Engineer: What is the target?

Analyst: It is a histidine kinase from Aliarcobacter, possibly just one domain of it. The site is mostly helical, with a largely nonpolar patch bordered by polar side chains and a loop.

Engineer: Here is the target sequence: MNKKVSTILGSFHENQYSQVILNLLTNAKDVLVLRNIDNPSIKIVLDTKKDRSIVYISDNGGGIEEDKKDLIFEPYFTTKQKGSGIGLYMSKMIIEKHFKGKIEVENTKVGATFIVYS

The starting binder is a nanobody of 122 residues: QVQLQESGGGLVQAGGSLRLSCAKSGRPLIVLMFGWFRQAPGKEREFVAAIIWSIGATNYADSVKGRFTILRDKGMNTAYLQMNSLEPEDTAVYYCAAAINIDALGNMEQFWGQGTQVTVSS

The predicted pose of the binder on its target:
């Protein structure tokens, strides 16, 4: 599985913010592998609004069922490959409780975009 | 080989207190999060509490807020669940779980303890 990860992410593995980004990238990779996507793609976009940093992490893995979008951030310890494992829950706790930000997900035409406001 | 060892369960009267422990042993891998779950007879396993290992941020199920506290001892790789004001409805098998970083690529795996019985009598 390939993903387009900037080198700035590679040195931050012990930082809480870096743990969130790496987990979201791993989640995207797991979806692409599980669903056997022919031309897998992960895109990272960095932005700023109202002095907050925003990171978009987009994949072309087919998206998330609408009735499950609220469930993927629940604390499940059953599987890492279902988009609702503990990695997403951990990411939400770090972003919202530590950084006082927000983490969201939206479907696109081809996949899902995770949005991290910090 | 990572192992989670639970202890501290038992029989307690309503209104009492109990402290559960969950110690991680085996490979010296980086723990990312501990959680406590419980399962009463005939019910689905449900979330109780979790703690982010690096920052100490916690979250609790609504049914236990104000009565239960999850704690960590990073030096001993041990998480605790302090349970106060216990009610008969807290009777369940309590499971410890951990999310552990298994390699430099950021991959993680989930590990579960064996469970410990907590019984709260009227």
């Amino acid at each position: 599985m390939n993903k387009k990860v900037s080198t700035i992410l590679g040195s931050f593995h012990e930082n809480q913010y870096s743990q969130v980004i790496l987990n979201l990238l791993t989640n995207a990779k797991d979806v692409l592998v599980l669903r056997n996507i022919d031309n897998p793609s992960i895109k990272i976009v960095l932005d700023t609004k109202k002095d907050r940093s925003i990171v978009y992490i987009s994949d072309n893995g087919g998206g998330i069922e609408e009735d499950k979008k609220d469930l993927i951030f629940e604390p499940y310890f059953t599987t890492k490959q279902k988009g609702s494992g503990i990695g997403l829950y951990m990411s939400k706790m770090i972003i919202e409780k530590h950084f006082k930000g927000k983490i969201e997900v939206e479907n696109t035409k081809v996949g899902a975009t995770f949005i991290v406001y910090s | 080989q990572v192992q989670l060892q639970e202890s501290g369960g038992g029989l307690v009267q309503a209104g009492g207190s109990l402290r559960l422990s969950c110690a991680k042993s085996g490979r010296p891998l980086i723990v990312l999060m501990f959680g406590w779950f419980r399962q009463a007879p005939g019910k689905e396993r449900e979330f109780v509490a979790a703690i982010i290992w690096s920052i100490g941020a916690t979250n609790y199920a609504d049914s236990v807020k104000g009565r239960f506290t999850i704690l960590r001892d990073k030096g001993m790789n041990t998480a605790y669940l302090q349970m106060n004001s216990l009610e008969p409805e807290d009777t369940a098998v309590y499971y410890c779980a951990a999310a552990i970083n298994i390699d430099a690529l950021g991959n993680m795996e989930q590990f579960w303890g064996q469970g410990t019985q907590v019984t709260v009598s009227s």

Numbering runs sequentially along each chain, without an antibody scheme. How do the two fit together?

Analyst: The binder's M33, I52 and M108 gather around the target's M90, while its framework residues F37 and F47 lie against the target's P75. All structures and binding effects here are computed, and it would take experiments to confirm them.

Engineer: The first candidate is I55N+N59T, both in CDR2. What happens?

Analyst: Predicted affinity decreases sharply. In the starting design, I55 rests against the target's Q16 and H98, and N59 hydrogen-bonds to its Y89 and touches M93. The candidate has no reliable pose. Losing nonpolar surface at 55 or polar reach at 59 could be responsible, but the edits cannot be separated.

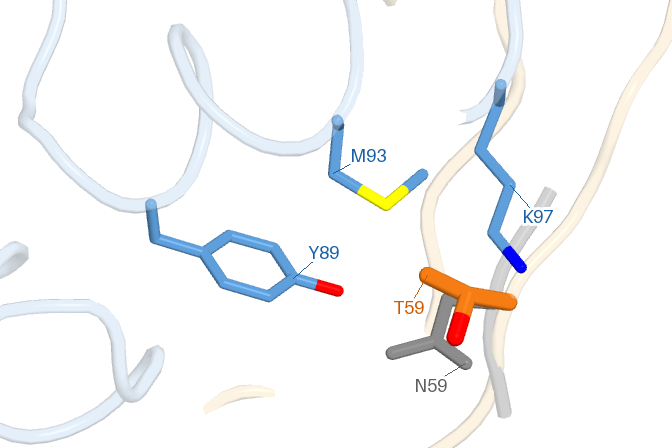
N59T near the target's Y89, M93 and K97, with the old side chain gray, the new one orange and target residues blue. Only one of the repeated predictions is pictured each time, with dashes for its possible hydrogen bonds; the description keeps to bonds found in a majority of the models.

Engineer: What about M33D in CDR1?

Analyst: It brings a large decrease in predicted affinity, and the binder cannot be placed with confidence. M33 lies against the target's I86, Y89 and M90. Aspartate would probably bury a charge among those side chains with nothing to compensate for the water it sheds. The starting design remains the working design.

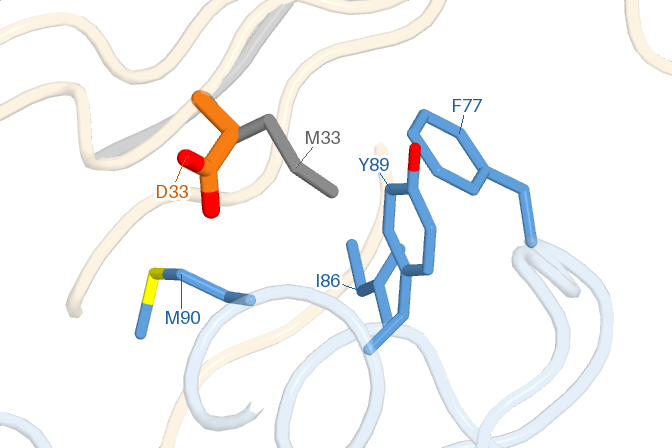
M33D overlaid on the earlier design's pose, with the target's F77, I86, Y89 and M90.

Engineer: And G35L, also in CDR1?

Analyst: Predicted affinity increases substantially. Glycine has no side chain and makes no lasting contact, whereas leucine reaches the target's I86 and Y89. It likely fills an empty space with nonpolar surface that suits both neighbors. G35L becomes part of the working design.

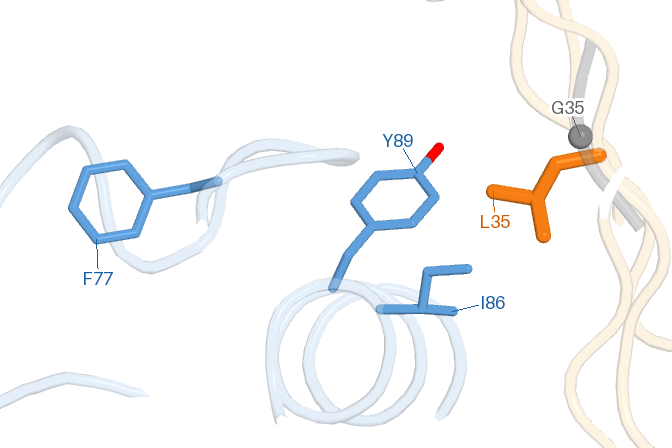
G35L beside the target's F77, I86 and Y89.

Engineer: How does E109Y in CDR3 compare with that?

Analyst: Predicted affinity is about the same. Neither glutamate nor tyrosine holds a contact with the target, which may be why the swap matters so little. Elsewhere, the binder's M108 gains the target's I86 while its L32 loses Q19. The edit is not kept.

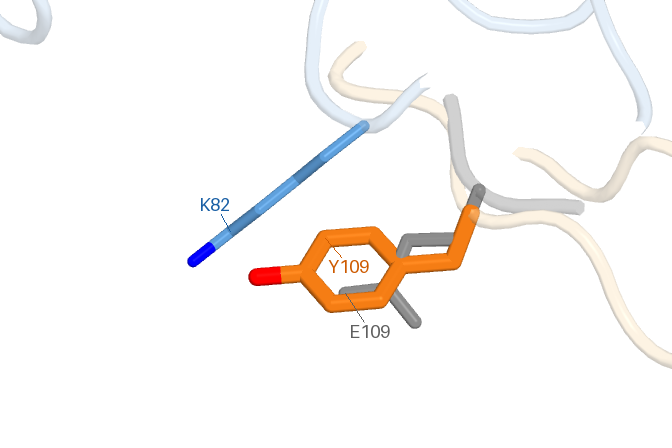
E109Y with the target's K82.

Engineer: What does L35G+I102V do?

Analyst: Predicted affinity decreases. Returning to glycine removes the packing on the target's I86 and Y89, while CDR3 position 102 has no stable contact with either side chain. Given the result for G35L alone, the missing leucine is the likelier cause. The working design keeps L35.

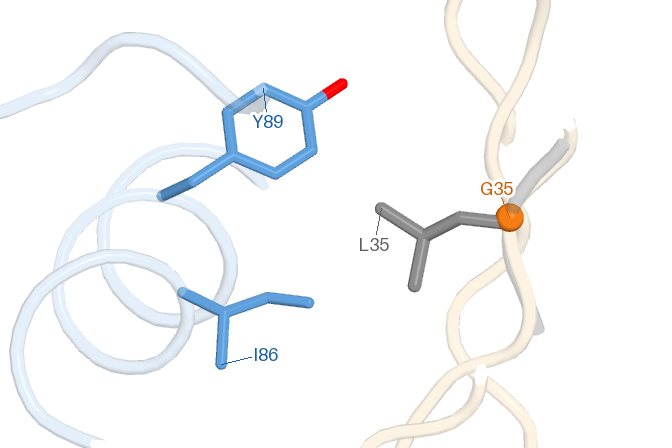
L35G beside the target's I86 and Y89.

Engineer: Next is M33F+Q110R, in CDR1 and CDR3.

Analyst: There is a steep decrease in predicted affinity, with no dependable pose. In the working design, M33 touches the target's Y89 and M90, and Q110 lies against its I86 and hydrogen-bonds to that residue's backbone. A rigid ring at 33 or a long, charged arginine at 110 might disrupt this, and the pair alone cannot tell us which.

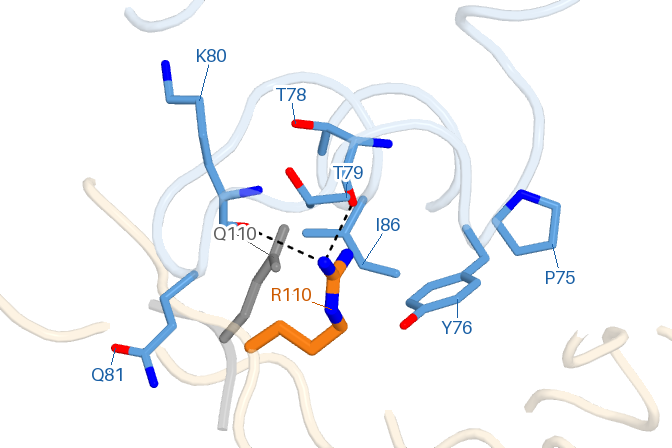
Q110R with nearby target residues, including P75, Y76, T78 and I86.

Engineer: How about N59I+G106S, in CDR2 and CDR3?

Analyst: Predicted affinity decreases greatly, and the placement becomes uncertain. N59 hydrogen-bonds to the target's Y89 and sits against M93 and K97, whereas G106 only grazes its Q19 and L22. Isoleucine cannot make that side-chain hydrogen bond, which is a plausible cause, though serine could also alter the loop.

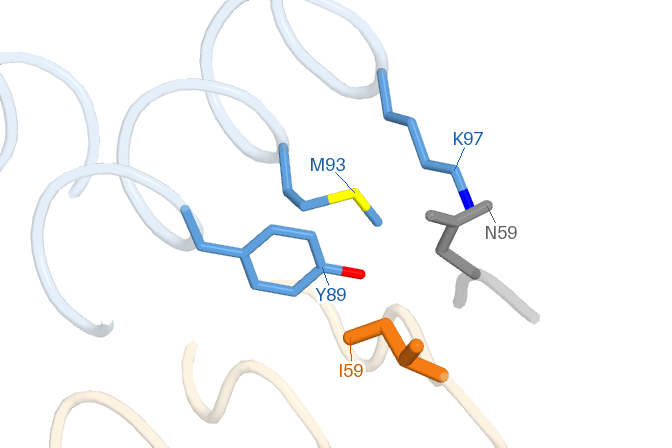
N59I near the target's Y89, M93 and K97.

Engineer: And I52D+S54D in CDR2?

Analyst: Predicted affinity decreases with this pair. I52 packs against the target's M93 and I94, while D52 instead touches and hydrogen-bonds to H98. S54 hydrogen-bonds to the target's Q16, and D54 exchanges that for contact with F12. The new contacts apparently do not repay the lost ones, and neighboring negative charges may add a cost. Neither edit is carried forward.

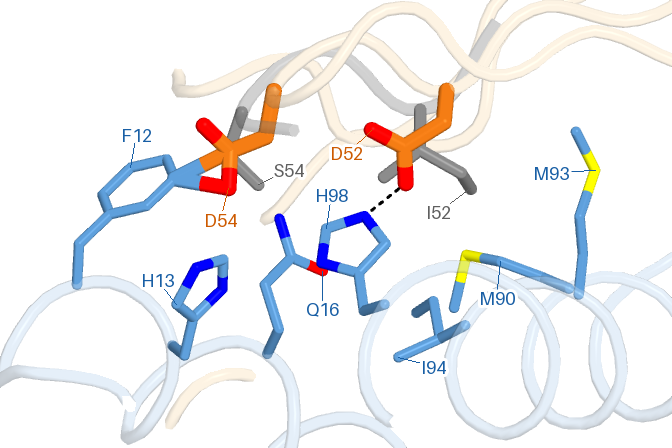
I52D+S54D with target residues including F12, Q16, M93, I94 and H98.

Engineer: What comes of combining L35G+E109Y?

Analyst: The result is a large decrease in predicted affinity, without a trustworthy pose. The packing of L35 on the target's I86 and Y89 is removed again. E109Y alone is neutral, so the loss of leucine is the main suspect, although the contacts do not explain why this pair fares worse than L35G+I102V.

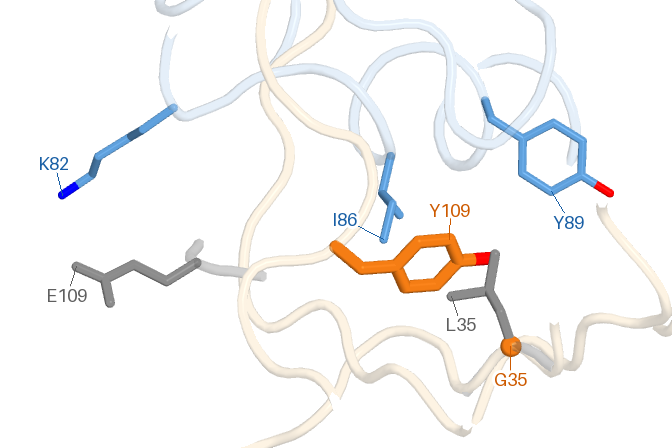
L35G+E109Y overlaid on the earlier design's pose, with the target's K82, I86 and Y89.

Engineer: What about L32F in CDR1?

Analyst: Predicted affinity decreases sharply. Phenylalanine touches the target's Q19 and M90 just as leucine does. The binder's L35 and F37 even gain contact with the target's F77, and its A99 with I86. These contacts do not account for the drop, though the ring may fit awkwardly. L32 stays.

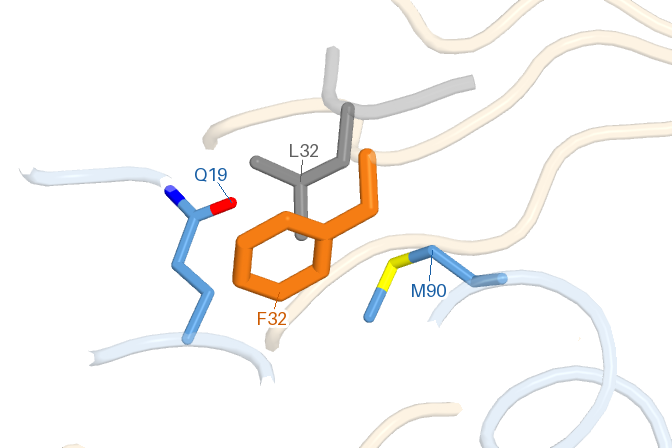
L32F beside the target's Q19 and M90.

Engineer: How does A57L+N107H, in CDR2 and CDR3, fare?

Analyst: Predicted affinity increases. A57 only brushes the target's M93 and K97, while leucine packs against both and reaches H98. Its extra carbons should suit methionine and the nonpolar stem of lysine. H107 also settles against the target's T26, where N107 has no persistent contact. Either edit or both may contribute, and both join G35L in the working design.

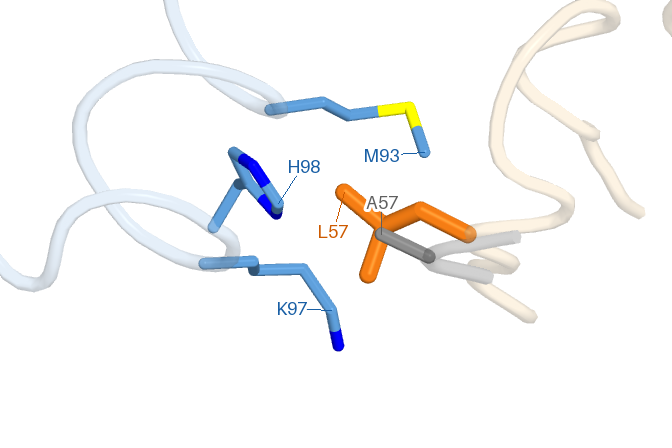
A57L near the target's M93, K97 and H98.

Engineer: What does G106S do by itself on that design?

Analyst: Predicted affinity is essentially unchanged. Glycine has no regular contact here, and serine just skims the target's Q19 and L22. The edit is not adopted, but it points toward N59I as the trouble in the earlier pair, allowing for the different background.

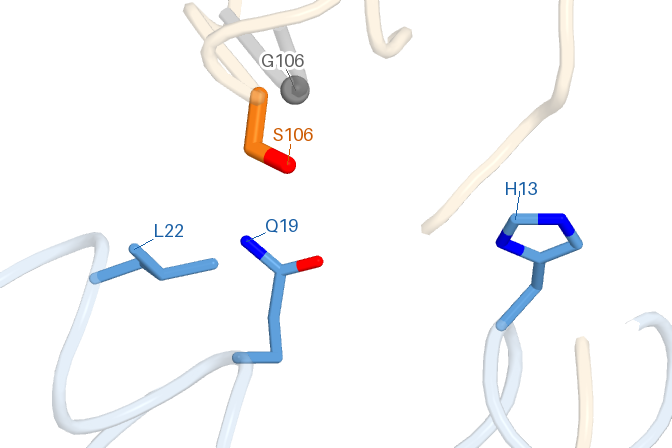
G106S with the target's H13, Q19 and L22.

Engineer: And M33F+M108Y, in CDR1 and CDR3?

Analyst: Predicted affinity holds about level. F33 keeps the target's Y89 and M90 and adds I86 and M93. Y108 stays on the target's G87 and hydrogen-bonds to its backbone, but gives up the contact M108 makes with M90. The binder's L32 loses M90 too. Gains and losses may cancel, and both methionines stay.

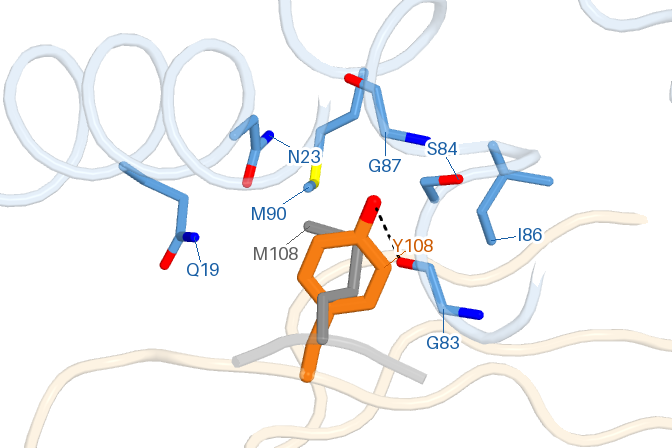
M108Y with target residues including N23, I86, G87 and M90.

Engineer: What about M33F alone?

Analyst: Again, predicted affinity hardly moves. The ring adds the target's I86 and M93, but the binder's L32 and I52 both lose M90, so it seems to redistribute the packing. It is not kept. Its tolerance here suggests that Q110R is the problem in M33F+Q110R, although the working design differs between the two.

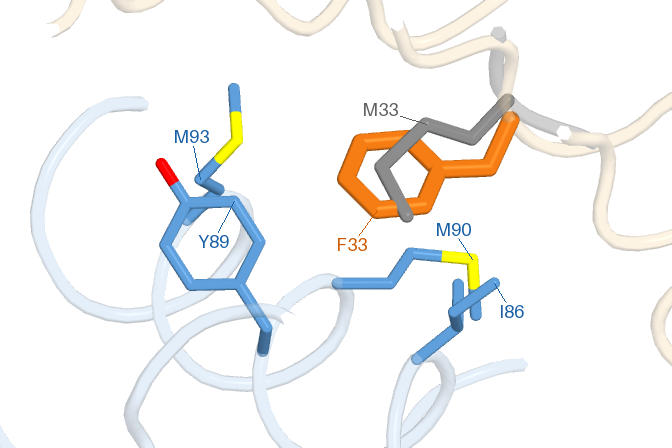
M33F beside the target's I86, Y89, M90 and M93.

Engineer: What happens with G106S+Q110V in CDR3?

Analyst: There is no real change in predicted affinity. S106 grazes the target's L22, and V110 lies against its I86 as glutamine does. A small nonpolar side chain appears sufficient at 110, so glutamine's polar end is probably not essential. The working design stands.

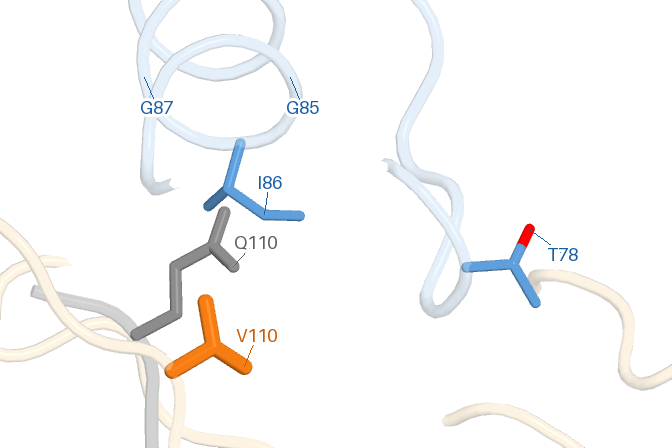
Q110V near the target's T78, G85, I86 and G87.

Engineer: And L105S in CDR3?

Analyst: Predicted affinity stays much the same. Leucine has no consistent target contact, and serine only just reaches the target's L22. There seems to be little packing to lose, and the edit is left out.

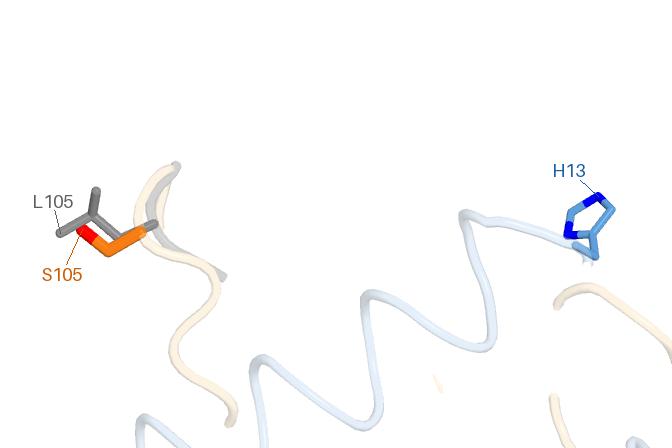
L105S with the target's H13.

Engineer: Which design comes out best overall?

Analyst: It is the one carrying G35L+A57L+N107H. Its predicted affinity is far higher than the starting design's, and its modelled interface is moderately confident.

Its sequence is: QVQLQESGGGLVQAGGSLRLSCAKSGRPLIVLMFLWFRQAPGKEREFVAAIIWSIGLTNYADSVKGRFTILRDKGMNTAYLQMNSLEPEDTAVYYCAAAINIDALGHMEQFWGQGTQVTVSS

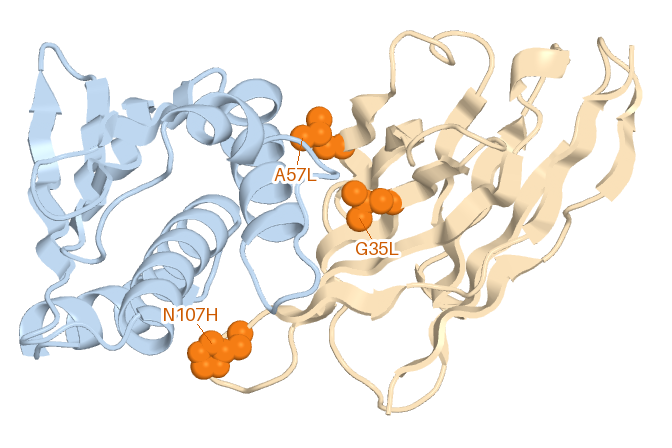
The whole final complex, with the target pale blue, the binder pale orange and the side chains that differ from the start as orange spheres.

Engineer: So what does this target want from a binder?

Analyst: The predictions favor nonpolar coverage of the target's I86, Y89, M90 and M93. The clearest gain is leucine at binder position 35. Around it, they favor leucine at 32, methionine or phenylalanine at 33, and keeping I52, with M108 against the target's G87 and M90. The binder's F37 and F47 cover the target's P75, though neither is varied.

At the edges, they favor L57 against the target's M93, K97 and H98 together with H107 against T26. They also support keeping N59, which hydrogen-bonds to the target's Y89 and K97, and S54 and I55 by its Q16, though that evidence comes from paired edits. Glutamine or valine serves at 110, while the edits at 105, 106 and 109 offer little.

The things to avoid are glycine at 35, phenylalanine at 32 and aspartate at 33, and probably also the aspartate pair at 52 and 54, arginine at 110 and replacing N59. Added bulk appears to help where it fills unused space, but not where it competes with packing already in place.